Q: The target is the protein FliT from Marinobacter: MTNDAHEALARLDERIDQLQRALEARDWTRLGELNADVRTLIDPVMDAMEQRQLAPTEVQKRLRTLEQFVQQADSKAREARDEAREALEQVGQNRKAASTYARVSGRDRS

The starting nanobody, numbered sequentially along its chain, is: QVQLVESGGGLVQPGGSLRLSCAASGFTSSEHGMNWVRQPPGKGLEWVSGISSSGSFTTYADSVEGRFTIIRDNDKKMVYLQMTSLKTEDTAVYYCARYYDGGGTETLEHEGQGTQVTVSS

Folding the sequences together gives this model.
Amino acid sequence: MTNDAHEALARLDERIDQLQRALEARDWTRLGELNADVRTLIDPVMDAMEQRQLAPTEVQKRLRTLEQFVQQADSKAREARDEAREALEQVGQNRKAASTYARVSGRDRS
Amino acid sequence: QVQLVESGGGLVQPGGSLRLSCAASGFTSSEHGMNWVRQPPGKGLEWVSGISSSGSFTTYADSVEGRFTIIRDNDKKMVYLQMTSLKTEDTAVYYCARYYDGGGTETLEHEGQGTQVTVSS
């Protein structure tokens, strides 16, 4: 592995780790920023593989990890939407209960 | 400020094993990929191995693949190089580094004093 090929692969590897950390933290803004230019990190790796400076199996490991990341990110995004929906439904139920309780008790809390 | 301290080197016979340690301080080491580089006697720096910030990805120079293992413990801010099946050609000063400079072997940088590994009968 040459220095340029090693550097290209290390940059991709670190970006994958950054994506995973952002996903774990549910930092959707950071996730979007990191994802915006992933192709620019993949292209040099693909070029290095075509020049036989990286083994295809090593490149495949990274591409497979990215594919699994996308599936995981989609799953966590759906989970976050479901949690937000459940929380909004609970707020709605709590507001209904509080309004009914205030009417019955004759108090309006400020 | 930033400090990388290597340790664990020594004199071993061919076929022997050593584990090098790199203690990192003065920066958030868990957000950086880490590398081992080495300098054989009378030669320039040679990249040996790298590990991504999470530890999920490791890379090795062809000359050490299958014999060396890079490991990190982010909680302890440590990076290790487990070396087995050591050869006389592995004799060098070993350094850990946050960056692998893209300028090739001539521009590799290190921050610590390194640890000497001598493989000799």

A: Nothing here is measured in a lab, so structures and outcomes alike are computed predictions.

Q: Does the binder mutation F57Y improve complementarity with the target?

A: No, predicted binding worsens greatly. The binder's Phe57 nestles against target Asp13, Ile16, Arg62 and Thr65, whereas the tyrosine variant cannot be placed reliably. The only addition is a hydroxyl, which suggests that this site has no room or suitable partner for one at the ring's tip.

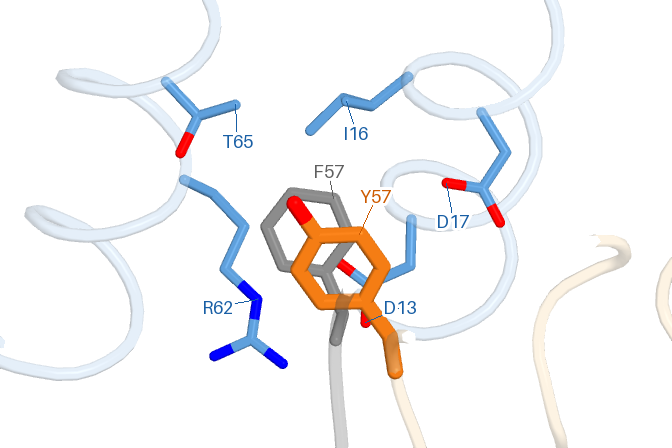
F57Y is shown with the old side chain gray, the new one orange, and target Asp13, Ile16, Asp17, Arg62 and Thr65 blue. Each close-up shows one of several predicted models, with close polar atoms joined by dashes; the text goes by what most predictions agree on, which may be fewer bonds.

Q: Which direction does binding move with E106L?

A: Upward in the prediction, making this variant the incumbent, the design that mutations now build on. Glu106 has no stable contact, while leucine lies against target Glu7 and Arg11, probably using the hydrocarbon stretches of their side chains. The gain comes despite a lost hydrogen bond from binder Trp47 to target His6.

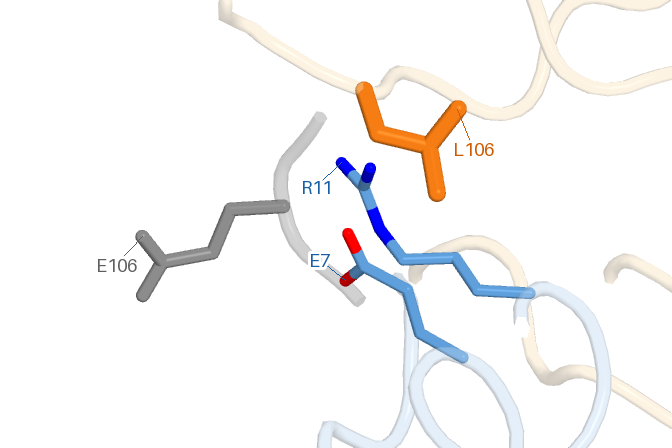
E106L is shown by target Glu7 and Arg11, with the old binder laid onto the new pose.

Q: Would Y99D bind any differently from the incumbent?

A: Yes, far more weakly, as modelled. Tyr99 hydrogen-bonds to target His6 and rests against Ala10, and with aspartate no dependable binding arrangement emerges. A short, charged side chain probably cannot replace the ring's reach or nonpolar surface.

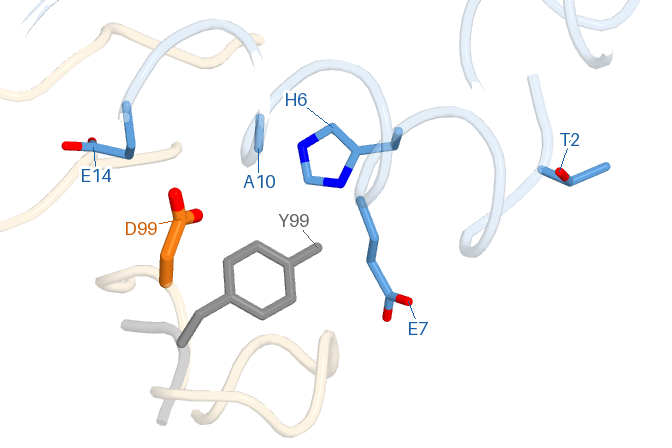
Y99D is shown with target His6, Glu7, Ala10 and Glu14.

Q: Do G102S and L106E together improve the fit?

A: No, computed binding worsens sharply. Position 106 trades its packing against target Glu7 and Arg11 for a backbone hydrogen bond with Arg11, while position 102 has no lasting contact either way. Undoing the helpful leucine probably contributes, but this variant cannot apportion the loss.

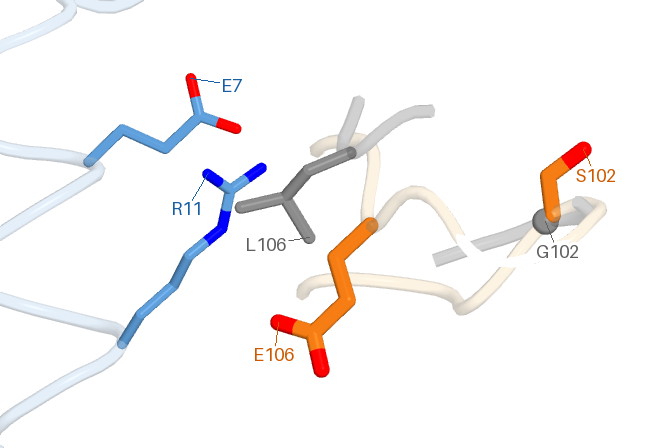
L106E and G102S are shown with target Glu7 and Arg11.

Q: Which way does binding go with F57M and T59D?

A: Steeply downward, by prediction. Phe57's aromatic packing and Thr59's contact with target Leu9 give way to an uncertain placement of the binder. Methionine lacks a flat ring, and aspartate may be repelled by target Asp13, so either or both could be responsible.

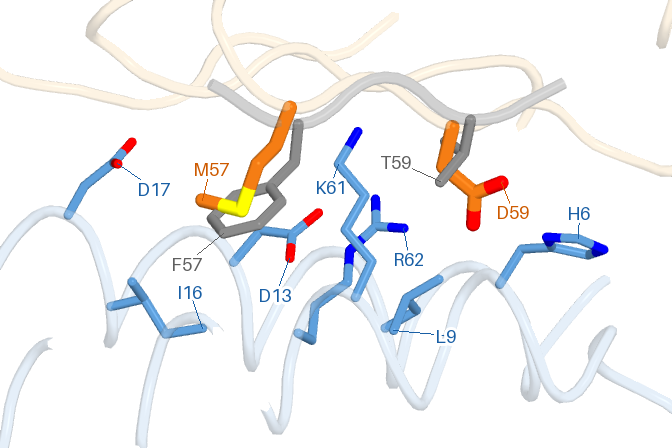
F57M and T59D are shown with target Leu9, Asp13, Ile16 and Arg62.

Q: Would S54R change how the nanobody binds?

A: Yes, it is predicted to bind far more strongly, and S54R joins E106L in the incumbent. Arginine gives up serine's side-chain hydrogen bond to target Asp17 but keeps the backbone bond and packing there. It also reaches along Gln20 to form a salt bridge with Glu24, so its length and charge seem well suited to this acidic helix face.

Nearby, binder Ser30 gains a backbone hydrogen bond with target Arg21, Ser52 meets target Asp13, and Ser56 bonds to target Asp17, while Ser53 loses its side-chain bond to that aspartate.

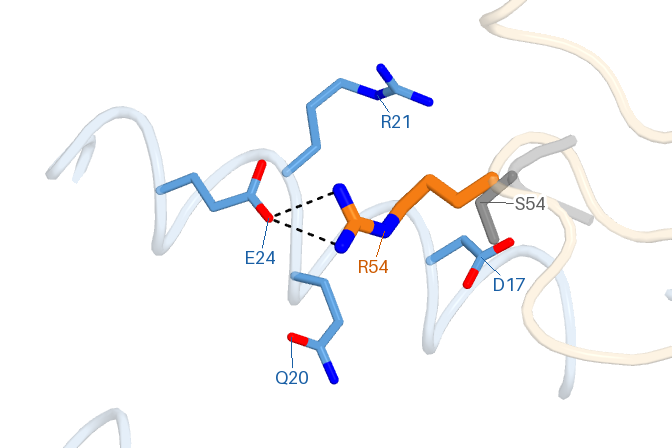
S54R is shown with target Asp17, Gln20, Arg21 and Glu24.

Q: Do Y99F and L106I improve complementarity?

A: No, modelled binding becomes much worse. Phe99 still touches target Ala10 but loses tyrosine's hydrogen bond and packing with His6. Ile106 retains target Arg11 but lets go of Glu7. Each conservative mutation trims the interface, and their effects cannot be separated here.

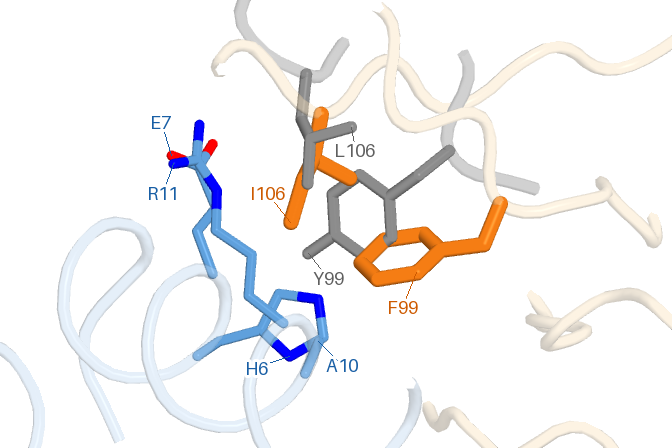
Y99F and L106I are shown with target His6, Glu7, Ala10 and Arg11.

Q: In which direction does S53R move binding?

A: Far downward, as computed. Ser53 has backbone hydrogen bonds with target Glu14 and Asp17, plus side-chain bonds to Glu14 and Arg21. The arginine variant finds no convincing position. Its bulk may disrupt this close network, and its charge may conflict with target Arg21.

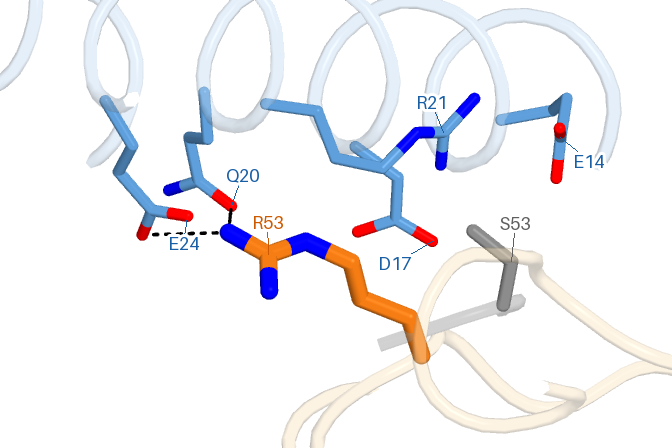
S53R is shown with target Glu14, Asp17, Gln20, Arg21 and Glu24.

Q: Would S52Y with L106D bind any differently?

A: Yes, the expected binding is much weaker. In the incumbent, Ser52 touches target Asp13 and hydrogen-bonds to Asp17, while Leu106 covers target Glu7 and Arg11. The variant yields no trustworthy complex. Tyrosine may crowd a tight spot and aspartate removes nonpolar surface, but the pair alone cannot show which matters more.

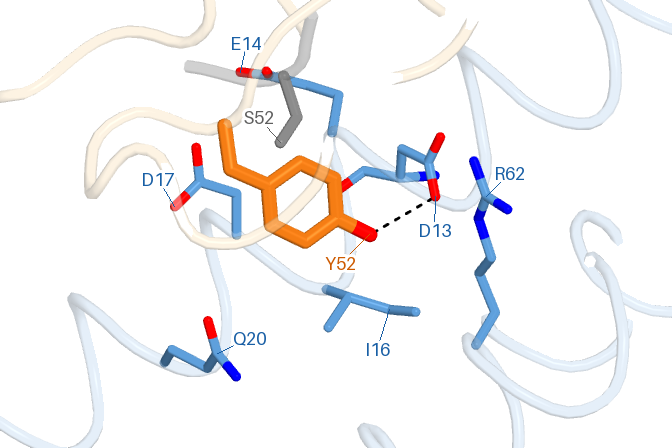
S52Y is shown with target Asp13, Glu14, Ile16 and Asp17.

Q: Does L106D alone improve the interface?

A: No, predicted binding worsens. Aspartate keeps none of leucine's packing with target Glu7 and Arg11, and binder Trp47, Thr59 and Asp62 lose their contacts with target Met1. The drop is smaller than with the pair, suggesting that S52Y does harm of its own.

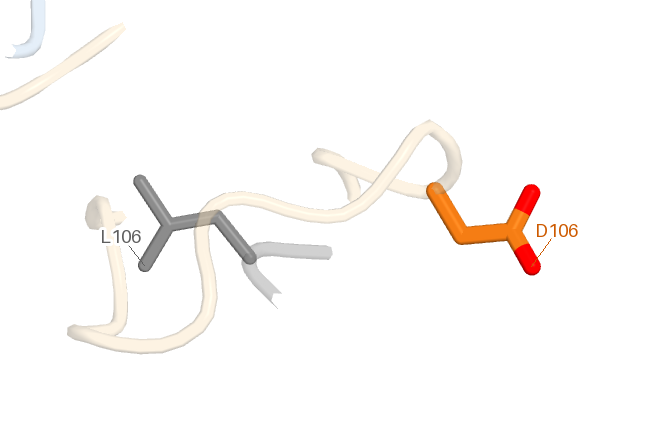
L106D is shown with the old binder laid onto the new pose and no target residue near enough to draw.

Q: Where does binding go with T105W?

A: Sharply downward in the prediction. Thr105 only grazes target Arg11, yet with tryptophan the binder's placement becomes unreliable. So marginal a contact does not explain the loss.

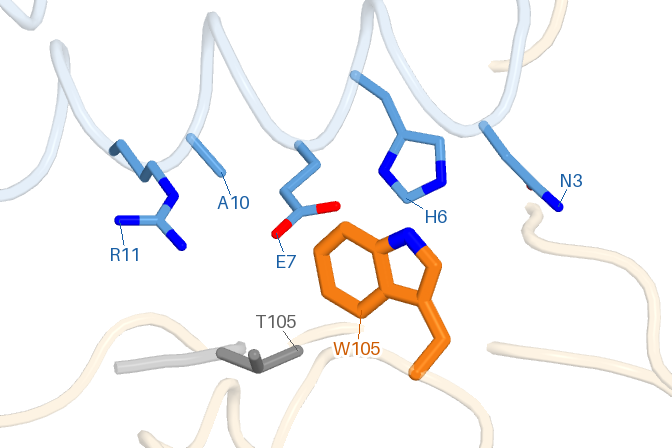
T105W is shown by target His6, Glu7, Ala10 and Arg11, with the variant laid onto the earlier design's pose.

Q: Would S56N bind differently from the incumbent?

A: Yes, far more weakly, as modelled. Ser56 hydrogen-bonds to target Asp17, whereas asparagine makes no persistent contact. Although an amide can also donate hydrogen bonds, the geometry here appears to suit the shorter serine.

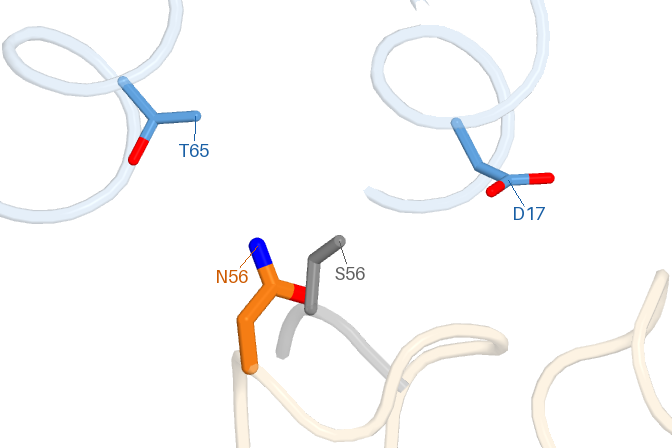
S56N is shown with target Asp17 and Thr65.

Q: Do R54S and G102S make the surfaces more complementary?

A: No, computed binding worsens greatly. Ser54 and Ser53 recover their side-chain bonds to target Asp17, but the packing with Gln20 and salt bridge to Glu24 disappear. So do the supporting contacts that binder Ser30, Ser52 and Ser56 gain with Arg54. Position 102 stays disengaged, making the missing arginine the likelier cause.

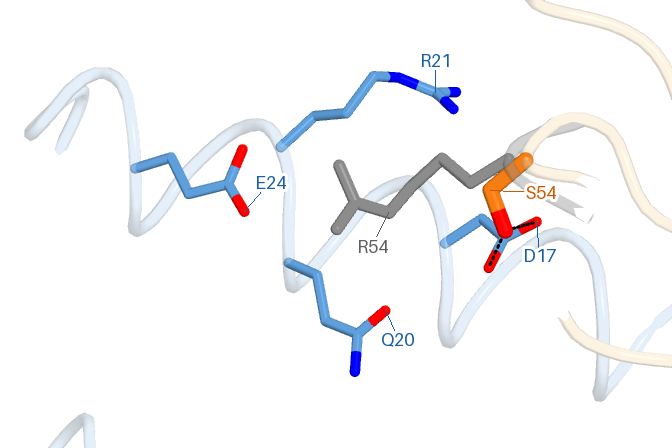
R54S is shown with target Asp17, Gln20, Arg21 and Glu24.

Q: Which direction does binding take with F57Q?

A: Downward, by a large predicted margin. Phenylalanine lies among target Asp13, Ile16, Arg62 and Thr65, while the glutamine variant has no well-defined place on the target. A flexible, polar side chain is probably a poor substitute for the ring's broad nonpolar face.

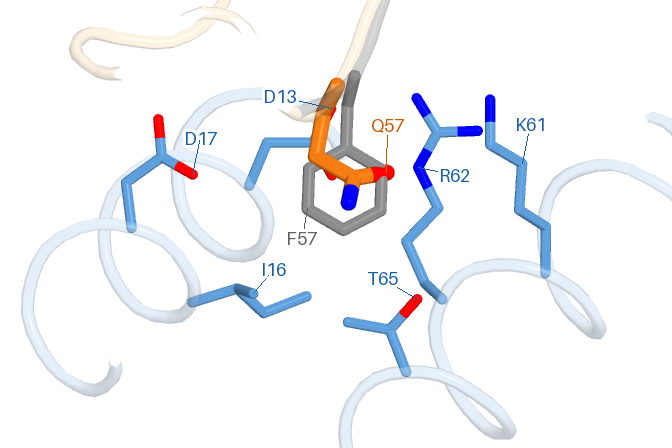
F57Q is shown with target Asp13, Ile16, Arg62 and Thr65.

Q: Would F57H with L108S make any difference?

A: Yes, binding is expected to be weaker. His57 stays against target Asp13 and Ile16 and adds a hydrogen bond to Asp17, but loses Arg62 and Thr65. Ser108 gives up leucine's faint touch on target His6. Elsewhere, binder Arg54 gains contact with target Arg21, and binder Leu106 leaves target Glu7 and Arg11. The smaller ring may fill phenylalanine's site only partly, though L108S could share the blame.

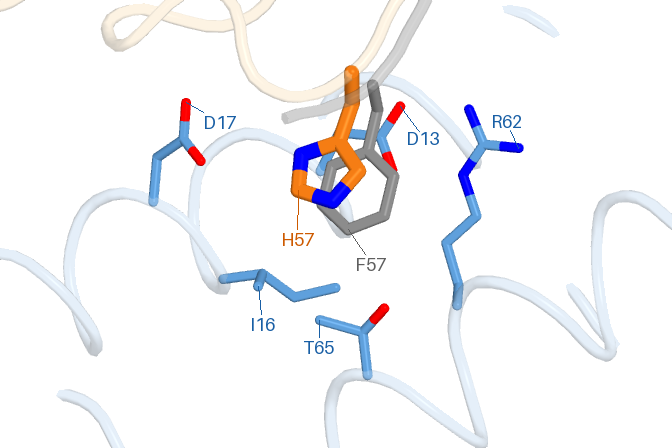
F57H is shown with target Asp13, Ile16, Asp17, Arg62 and Thr65.

Q: Do T59R and G102S improve complementarity?

A: Yes, predicted binding improves, and both enter the incumbent. Thr59 touches target Met1 and Leu9, whereas arginine lies along Leu9 and Ala10 and forms a salt bridge with Asp13. That mix of packing and charge pairing plausibly explains the gain, since position 102 still has no regular contact, but neither mutation is tested alone.

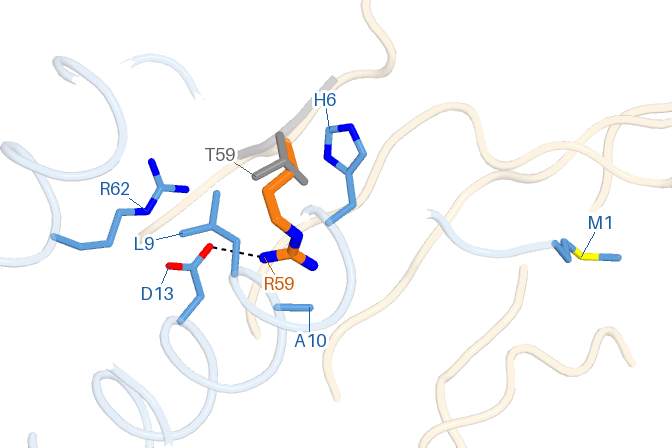
T59R is shown with target Met1, Leu9, Ala10 and Asp13.

Q: Which way does L106F move binding?

A: Nowhere; the prediction stays about flat, and leucine remains. In this incumbent Leu106 contacts only target Arg11. Phenylalanine also reaches Glu7, but binder Gly104 loses a backbone hydrogen bond with target Arg11, so the changes may offset each other.

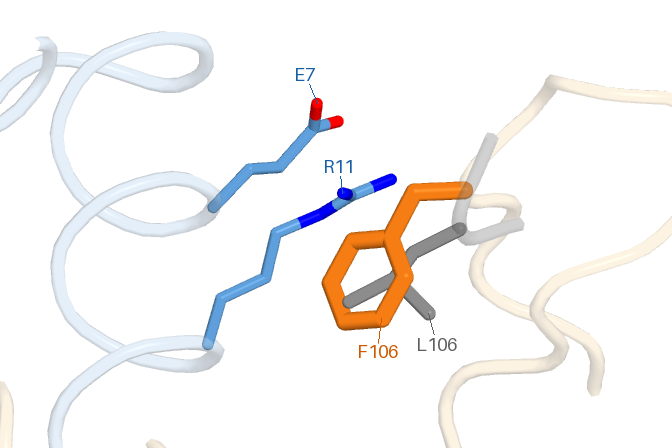
L106F is shown with target Glu7 and Arg11.

Q: Would T105W, made on this incumbent, bind any differently?

A: No, essentially no differently as computed, so threonine stays. Either side chain merely brushes target Arg11. The same mutation is very damaging before T59R and G102S are added, so its effect appears to depend on the rest of the binder, for reasons the contacts do not reveal.

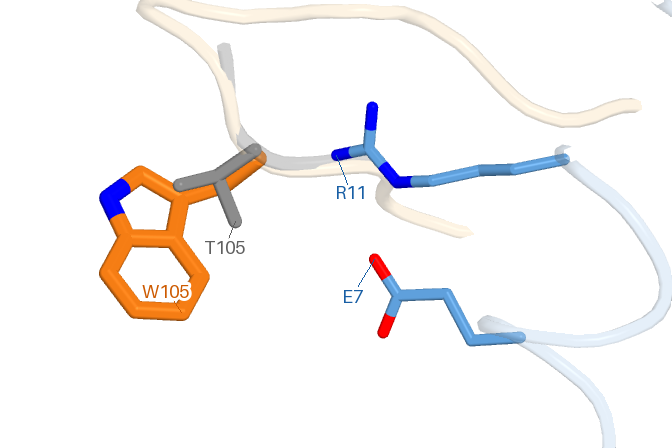
T105W is shown with target Glu7 and Arg11.

Q: Which design is best overall?

A: The one carrying S54R, T59R, G102S and E106L, which has a confidently modelled interface and far better predicted binding than the start: QVQLVESGGGLVQPGGSLRLSCAASGFTSSEHGMNWVRQPPGKGLEWVSGISSRGSFTRYADSVEGRFTIIRDNDKKMVYLQMTSLKTEDTAVYYCARYYDSGGTLTLEHEGQGTQVTVSS

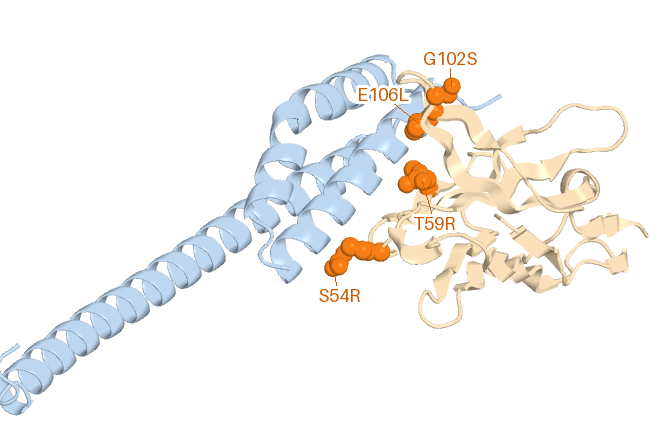
The whole final complex is shown with the target pale blue, the binder pale orange and the side chains that differ from the start as orange spheres.

Q: What does this target want from a binder?

A: The predictions favor long, positive side chains where they can reach acidic residues on the target's helical surface: Arg54 for target Glu24 and, with less direct evidence, Arg59 for target Asp13. Charge needs the proper location, however. Small serines are favored at binder positions 52, 53 and 56, where they hydrogen-bond around target Glu14, Asp17, Gln20 and Arg21.

They also favor nonpolar packing beside that network. Phe57, against target Asp13, Ile16, Arg62 and Thr65, outranks every replacement tried. Position 106 suits leucine or phenylalanine against target Arg11, and position 99 suits tyrosine over target Ala10. Ser102 is carried along with no demonstrated benefit of its own.

The predictions argue against arginine at 53, asparagine at 56, polar substitutions at 57, aspartate at 99, acidic residues at 106 and probably bulk at 52. Tryptophan at 105 is neutral at best, and even the mild-looking pairing of Y99F with L106I is strongly disfavored.